The target is a protein from a Micrarchaeota archaeon, annotated as a dinitrogenase iron-molybdenum cofactor biosynthesis protein, and the sequence here may be just one domain of it. The site is mostly loops, with some adjoining helix and strand, and the binder is a nanobody.

Target sequence: MKAIVPSQTPSMDSKLSPVFGRCPYFMLVEIEGGKVVGNTAVPNEAANQQGGAGVAAAQAAHDQGATTLIAGTVGPKAFSALESFGIEVYDSTSGTVQENVDAFLQGKLPKANPGSHAGFLKK

Starting nanobody: QVQLVESGGGLVQAGGSLRLSCAASGFTDGIYWMYWYRQAPGKEREWVAAIELPFGDTEYADSVKGRFTISRDNAKNTVYLQMNSLKPEDTAVYYCYVYLGGKYWGQGTQVTVSA

A model of the two together, with the target as the first chain:
């Protein structure tokens, strides 16, 4: 499986970007048998786009073969696009990309739903 | 402690306009998305509009597109919902919402549109 993580720098040691659509970089993390087997960083070409950055970022995640996004915030249309692509969204926590991937692999990150990022339900 | 305070609700005739405000306070980082939701009697809460900060990208539910405009006062942590061409179907309690590592809702403001 392949996870995608918005990051501030092109490193597994980076802090996550607080936003998905306009993050500077994506970390692409390959996972096999519950272990990280590779990672690459790509710049987010949508970061400075006039409008539609979130949907463009979701398309890029799909084109990269990601099945999982670990993120802090995702806009409503980006979330809908990710759902339509079959990309599962997990709520990030504080820390680095590596720490968030480790938490994901341990089952410690909650799966996001429209209510988590889009606020459909009261907490 | 994050606080969201809505204002501007009221009674208006169909075809009229209202402007809602949502003031956000009590946080140390910037807001990245701010949302308006509404809940009509006997229905589930539904998303209406959203704005991404600081770029100002806006998104709307299909039912309000072209009639409602979300905007921000750049000098304040306040967003607005300008509601034009109001219909009785727009009658609801309107809530603002942010996600800042947790879910934060305002108390809501009632909008009532009479036929």
């Amino acid at each position: 499986m392949k996870a995608i993580v918005p990051s501030q720098t092109p490193s597994m040691d980076s802090k996550l970007s607080p936003v998905f659509g306009r993050c500077p970089y994506f970390m692409l993390v390959e996972i096999e048998g519950g272990k990280v087997v590779g990672n690459t960083a790509v710049p987010n070409e949508a970061a400075n786009q006039q409008g539609g950055a979130g949907v463009a970022a979701a398309q890029a995640a799909h084109d990269q073969g990601a099945t999982t996004l670990i993120a802090g915030t995702v806009g409503p249309k980006a979330f809908s696009a990710l759902e339509s692509f079959g990309i599962e969204v997990y709520d990030s926590t504080s820390g680095t990309v590596q720490e968030n991937v480790d938490a994901f692999l341990q089952g410690k990150l909650p799966k996001a739903n429209p209510g988590s990022h889009a606020g459909f339900l009261k907490k | 402690q994050v606080q969201l305070v809505e204002s501007g609700g009221g009674l208006v005739q169909a075809g009229g306009s209202l402007r809602l405000s949502c003031a956000a306070s009590g946080f140390t980082d910037g807001i990245y998305w701010m949302y308006w939701y509404r809940q009509a009697p006997g229905k589930e809460r539904e998303w209406v509009a959203a704005i991404e900060l600081p770029f100002g990208d806006t998104e709307y539910a299909d039912s309000v597109k072209g009639r409602f405009t979300i905007s921000r006062d750049n000098a304040k942590n306040t967003v607005y919902l300008q509601m034009n061409s109001l219909k009785p179907e727009d009658t609801a309690v309107y809530y603002c919402y942010v996600y800042l590592g947790g879910k934060y809702w305002g108390q809501g403001t009632q909008v009532t549109v009479s036929a």

Numbering runs sequentially along each chain, without an antibody scheme. All structures and binding changes here are computed, and none is measured in the lab.

At the start, the binder's W33, Y35, W47 and A50 surround target P76. Its E52 and D57 form salt bridges with target R22, and its Y32 rests on target P18 and V19. Mutations are always in the binder, and each trial is compared with the parent sequence, meaning the best design so far.

Trial 1 pairs F55V with Y99H and likely loses on binding against the parent sequence. In the parent, F55 in CDR2 lies against target R22, and Y99 in CDR3 against target G72. Both rings give way to smaller side chains, and the variant cannot be docked with confidence, so either change could be responsible.

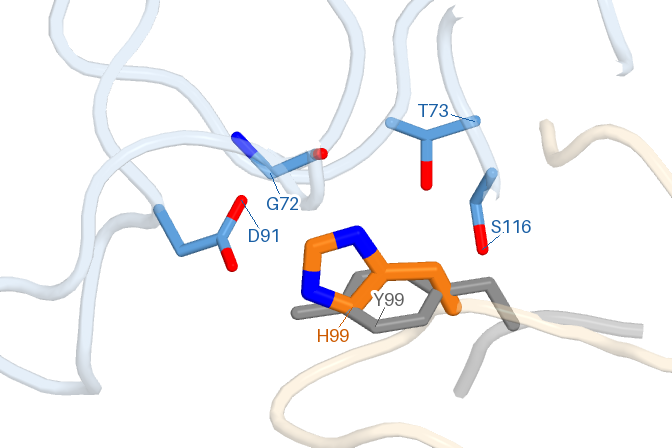
Y99H near target G72, T73 and D91, with the old side chain gray, the new one orange and target residues blue. Throughout, dashed lines are the polar contacts of just the one model drawn; some don't hold up in repeat predictions, and the text doesn't count them.

Trial 2, Y32D with F55A, shows reduced predicted binding. Y32 in CDR1 covers target P18 and V19, a nonpolar patch that should suit a ring better than a carboxylate, while alanine removes the ring beside target R22. No reliable pose emerges, and the two effects cannot be separated.

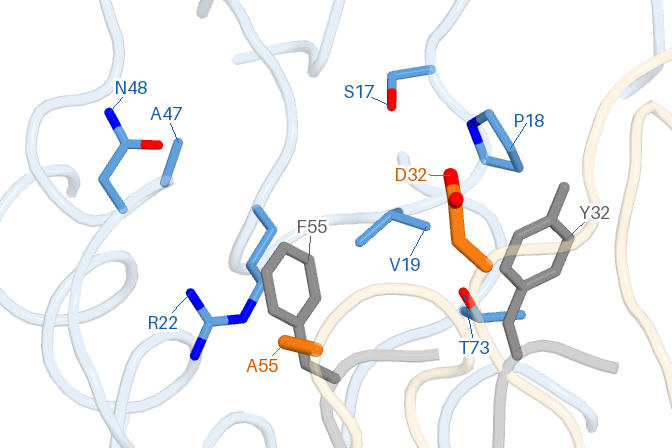
Y32D and F55A with target P18, V19 and R22.

With G101K and K103G in trial 3, the binder is predicted to bind more tightly. In CDR3, the old K103 only grazes target S116, and G101 has no steady partner. Afterwards K101 brushes target S92 and T93, and G103 has no steady contact.

The pose also shifts: framework Y37 now packs against target G115 and hydrogen-bonds to its backbone, and the binder's Y60 backbone bonds to target K77. The gain may come from this reseating more than from the lysine itself. Both mutations go into the parent sequence.

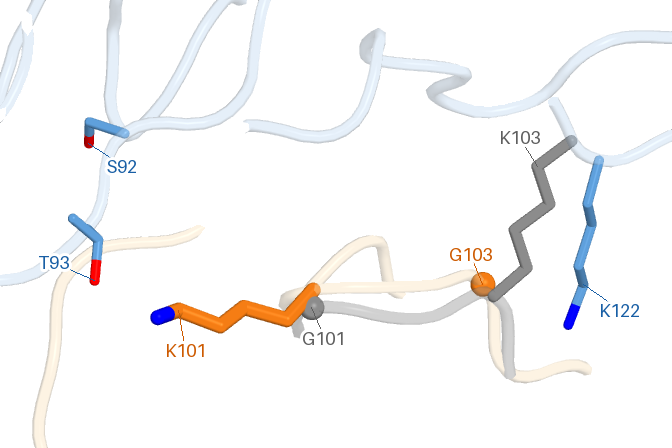
G101K and K103G near target S92, T93 and K122, with the old binder laid onto the new pose.

Trial 4, I31W plus E59K, is likely to bind far less avidly than the parent sequence. I31 in CDR1 fits against target P18, V19 and T73, where tryptophan may be too large. E59 in CDR2 touches target P76 and K77 and bonds to the K77 backbone, so a lysine there would bring like charges together. Either could explain why the model finds no convincing pose.

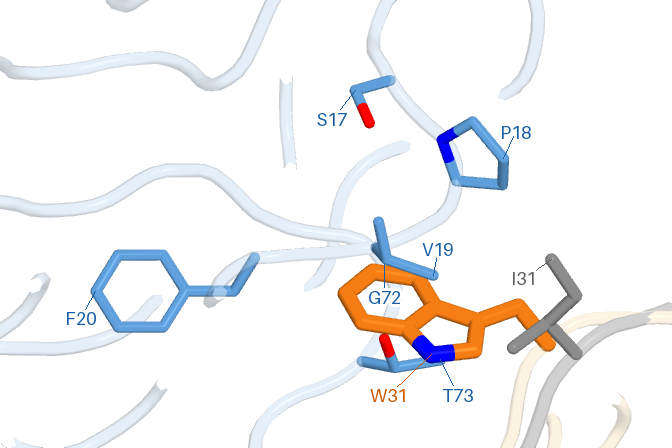
I31W near target P18, V19 and T73, with the variant laid onto the earlier pose.

Trial 5 combines Y99T and G103Y, giving a worse predicted binder. In the current pose, Y99 hydrogen-bonds to target D91 and the N113 backbone, and packs along D91, A112, N113 and P114. T99 holds none of this steadily. The new Y103 takes over a bond to D91 and leans on N113, and binder Y37 gains a bond to the target's P114 backbone, but the Y60 bond to K77 goes. A tyrosine supplied from another position apparently does not make up the loss.

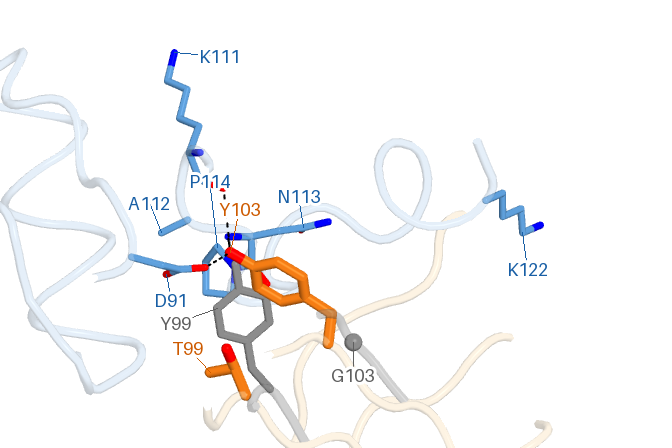
Y99T and G103Y with target D91, A112, N113 and P114.

In trial 6, Y99W alone confers diminished binding in the prediction. Tryptophan still packs on target A112, N113 and P114, but loses the hydrogen bonds to D91 and N113. This suggests that an aromatic surface is not enough, and that tyrosine's polar contacts matter.

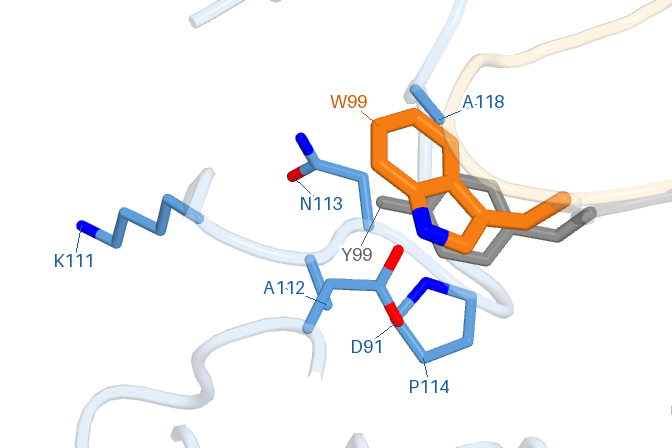
Y99W with target D91, A112, N113 and P114.

In trial 7, W33A with Y35F likely loses on binding by a wide margin. W33 in CDR1 spreads over target V74, G75 and P76, and Y35 also touches P76. Alanine removes the whole indole, while phenylalanine removes only a hydroxyl. The former looks more disruptive, but the variant has no trustworthy pose and the pair cannot settle the question.

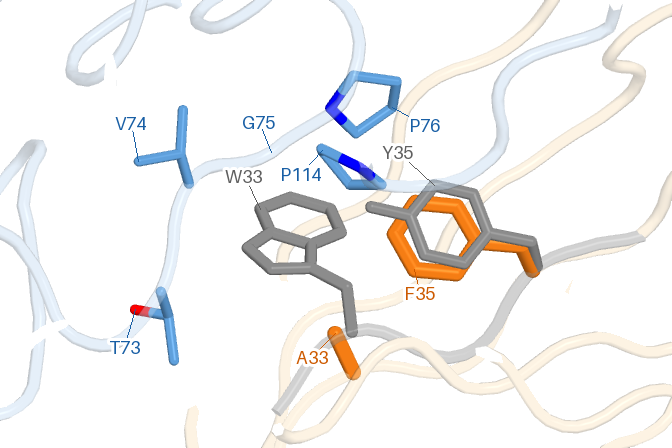
W33A and Y35F near target V74, G75 and P76, with the variant laid onto the earlier pose.

Trial 8, W33F alone, shows greatly reduced predicted binding. Even with an aromatic residue kept at this position, no confident complex forms. Target G75 has no side chain, leaving backbone exposed next to the P76 ring, and tryptophan's broad face probably covers that stretch in a way phenylalanine cannot.

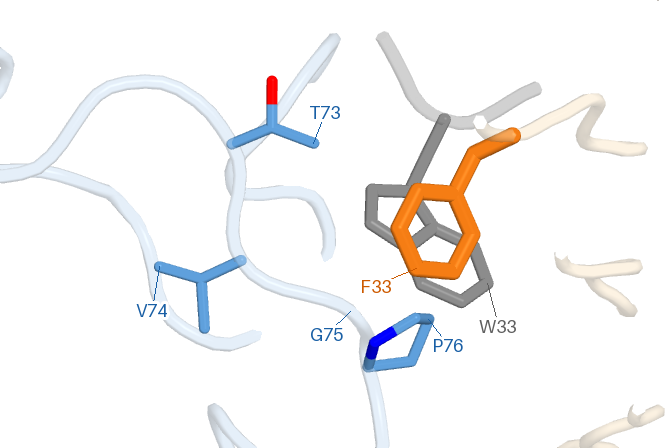
W33F with target V74, G75 and P76.

With I31M and Y97R in trial 9, the binder is expected to bind more loosely. Methionine replaces a branched side chain against target P18, V19 and T73 with a flexible one. Arginine replaces a CDR3 ring that packs on target P114 and G115 and bonds to the G115 backbone. The pose becomes uncertain, and neither mutation can be singled out.

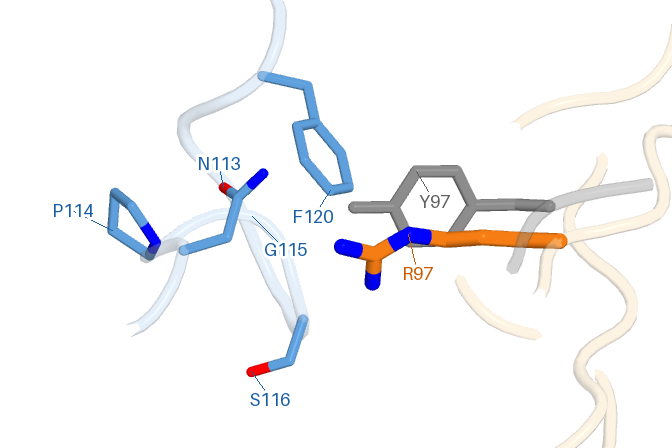
Y97R with target N113, P114 and G115.

Trial 10, Y35R with A50L, is likely to bind much less avidly. Both Y35 and A50, in CDR2, touch target P76 in the parent sequence. Putting a charge and extra bulk around a nonpolar proline plausibly spoils the fit, though there is no dependable pose to check this against.

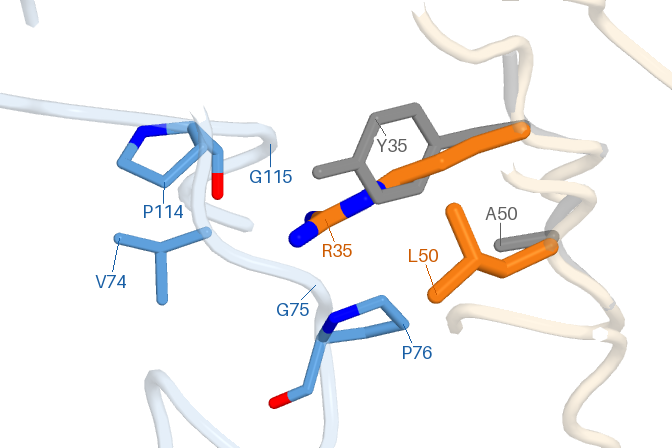
Y35R and A50L near target V74, G75 and P76, with the variant laid onto the earlier pose.

Trial 11 changes the same positions with Y35F and A50V, and gives a far worse predicted binder. These are milder changes around target P76, yet the model again cannot place the nanobody confidently. Even valine may crowd the proline, although the lost hydroxyl at position 35 remains a possible cause.

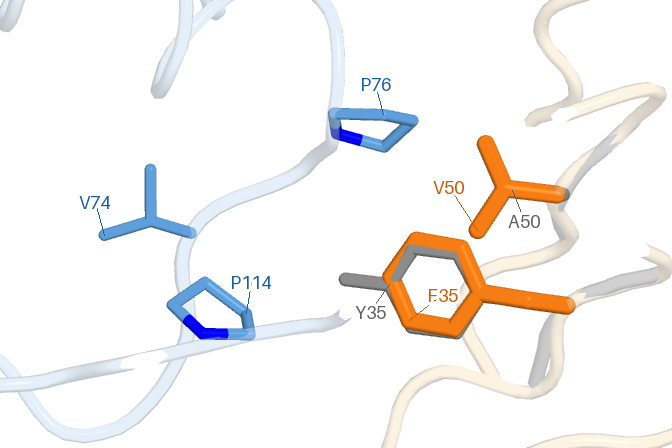
Y35F and A50V near target V74, P76 and P114, with the variant laid onto the earlier pose.

In trial 12, Y97D alone confers diminished predicted binding. Aspartate has no ring to lay on target P114 and G115, and is probably too short to reach the G115 backbone as tyrosine does. No credible pose results. Together with the earlier arginine variant, this suggests that the patch prefers a ring to a charge.

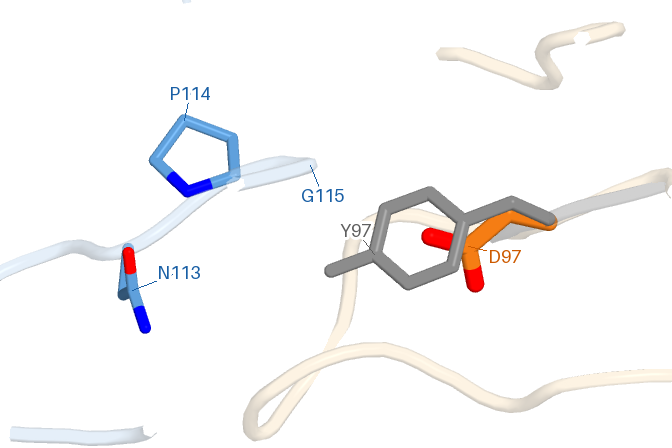
Y97D near target N113, P114 and G115, with the variant laid onto the earlier pose.

In trial 13, G103D likely ties on binding. Where glycine has no steady contact, aspartate skims target N113, P114 and G115. Binder Y37 and W105 pick up target A118, while binder R45 loses target F120. These changes may cancel out, and the parent sequence keeps its glycine.

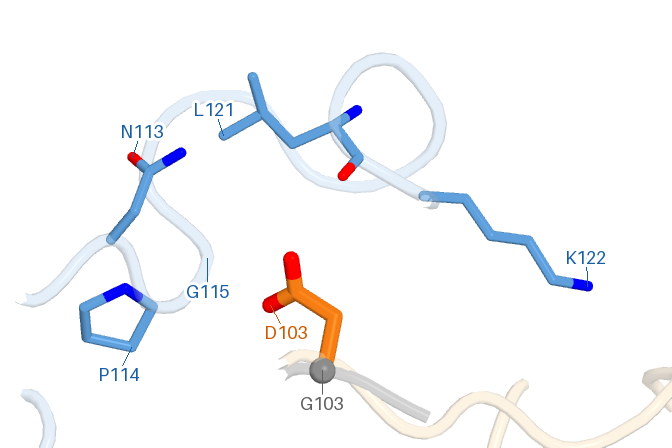
G103D with target N113, P114 and G115.

Trial 14, Y99Q, shows reduced binding in the model. Glutamine only grazes target T73, V74, A112 and N113, without tyrosine's bonds to D91 and N113. Binder W33 gains packing on target T73 and binder Y35 bonds to the V74 backbone, while the Y60 bond to K77 is lost. Polarity alone seems no better a substitute for tyrosine than a ring alone.

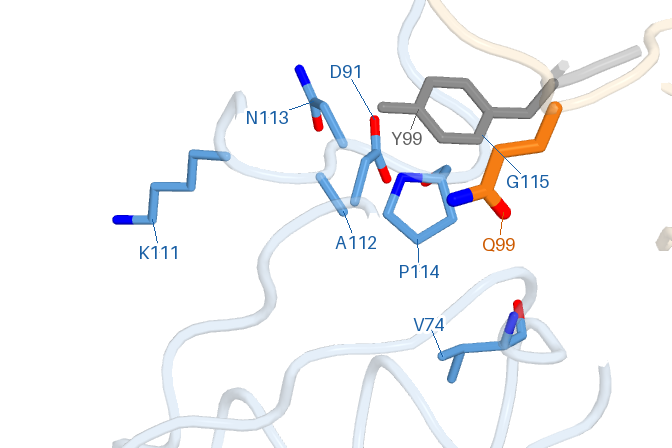
Y99Q with target V74, D91, A112 and N113.

With L53N and G103S in trial 15, the binder is predicted to bind much more tightly. Position 53 in CDR2 has no steady target contact before or after, and S103 only lightly touches target N113 and G115, where glycine had no steady partner.

The pose shifts, bringing binder Y32 onto target P18, V19 and T73, while I31 leaves P18 and the Y60 bond to K77 disappears. The mutated residues' own contacts do not explain so large a gain. An effect on loop shape is possible, but neither mutation can take the credit alone. Both are carried forward.

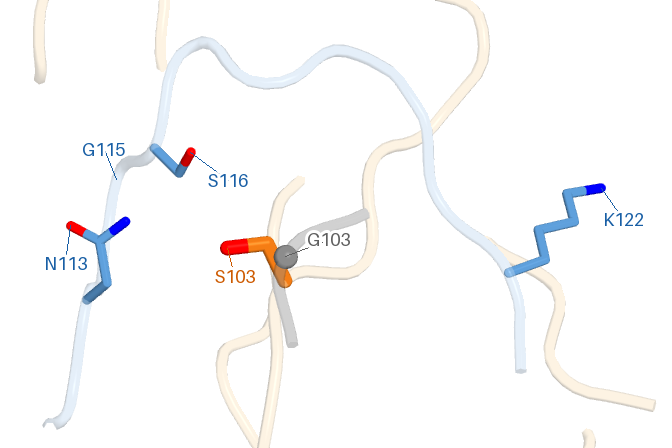
G103S with target N113, G115 and S116.

Trial 16, A50M with S103M, is likely to bind far less avidly than the new parent sequence. Long side chains replace small ones beside target P76 and beside target N113 and G115, and no pose can be trusted. Crowding at position 50 would fit the leucine and valine variants, but those also carry a second mutation.

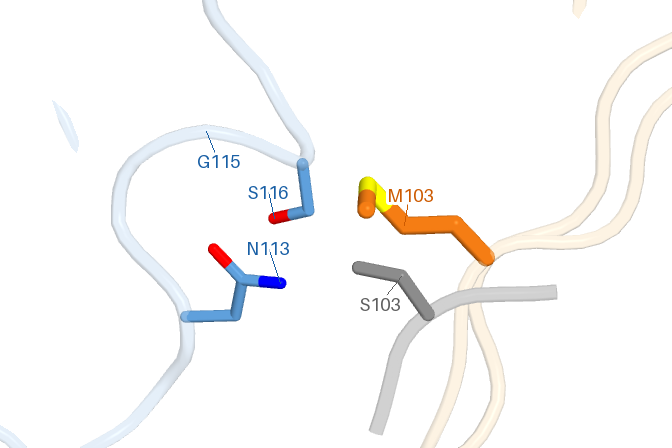
S103M with target N113, G115 and S116.

Trial 17, Y35Q, gives a better predicted binder. In the parent sequence, Y35 packs on target P76 and bonds to the V74 backbone. Q35 keeps the packing without that bond, and binder E59 loses its contact with P76. The contacts therefore do not account for the improvement, though a slimmer, neutral side chain may let the proline settle more comfortably. The mutation is kept.

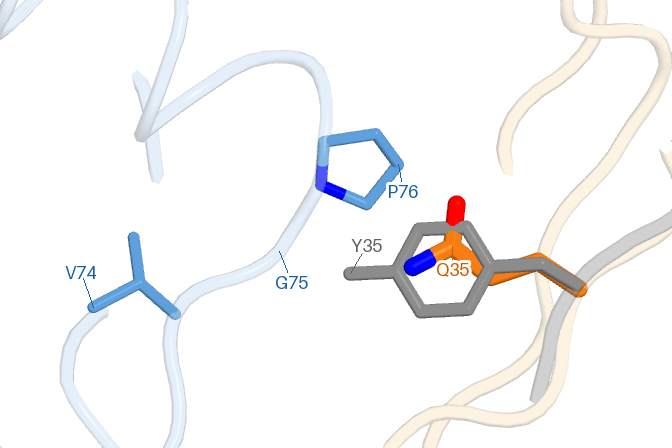
Y35Q with target V74, G75 and P76.

The best design overall carries Y35Q, L53N, G101K and K103S relative to the start. Its modelled interface is confident, and its predicted binding is far better than that of the starting nanobody.

Final sequence: QVQLVESGGGLVQAGGSLRLSCAASGFTDGIYWMQWYRQAPGKEREWVAAIENPFGDTEYADSVKGRFTISRDNAKNTVYLQMNSLKPEDTAVYYCYVYLKGSYWGQGTQVTVSA

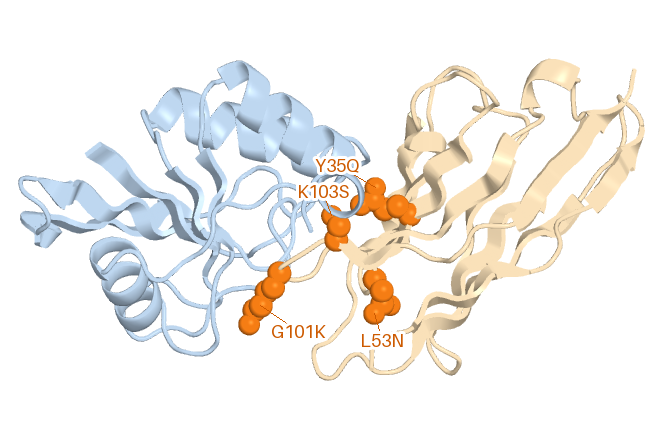
The whole final complex, with the target pale blue, the binder pale orange and side chains that differ from the start as orange spheres.

For this target, the predictions favor a close fit around its P76, made by the binder's W33, Q35, W47 and A50. Keep tryptophan at 33 and prefer glutamine to tyrosine at 35. Alanine is the safest choice at 50, although larger residues there appear only in paired mutations.

They also favor tyrosines that both pack and hydrogen-bond: binder Y99 against target D91 and A112 to P114, and binder Y97 against target P114 and G115. Avoid trading these for residues that offer only a ring, only polarity or a charge.

With less direct evidence, the models support binder Y32 on target P18, V19 and T73, F55 and acidic D57 at target R22, and acidic E59 beside target K77, where a positive charge looks risky. Framework Y37 and R45 add packing on target G115 and F120. The room for change appears to lie at the edge of the interface, where the favored combination is N53, K101 and a small serine at 103.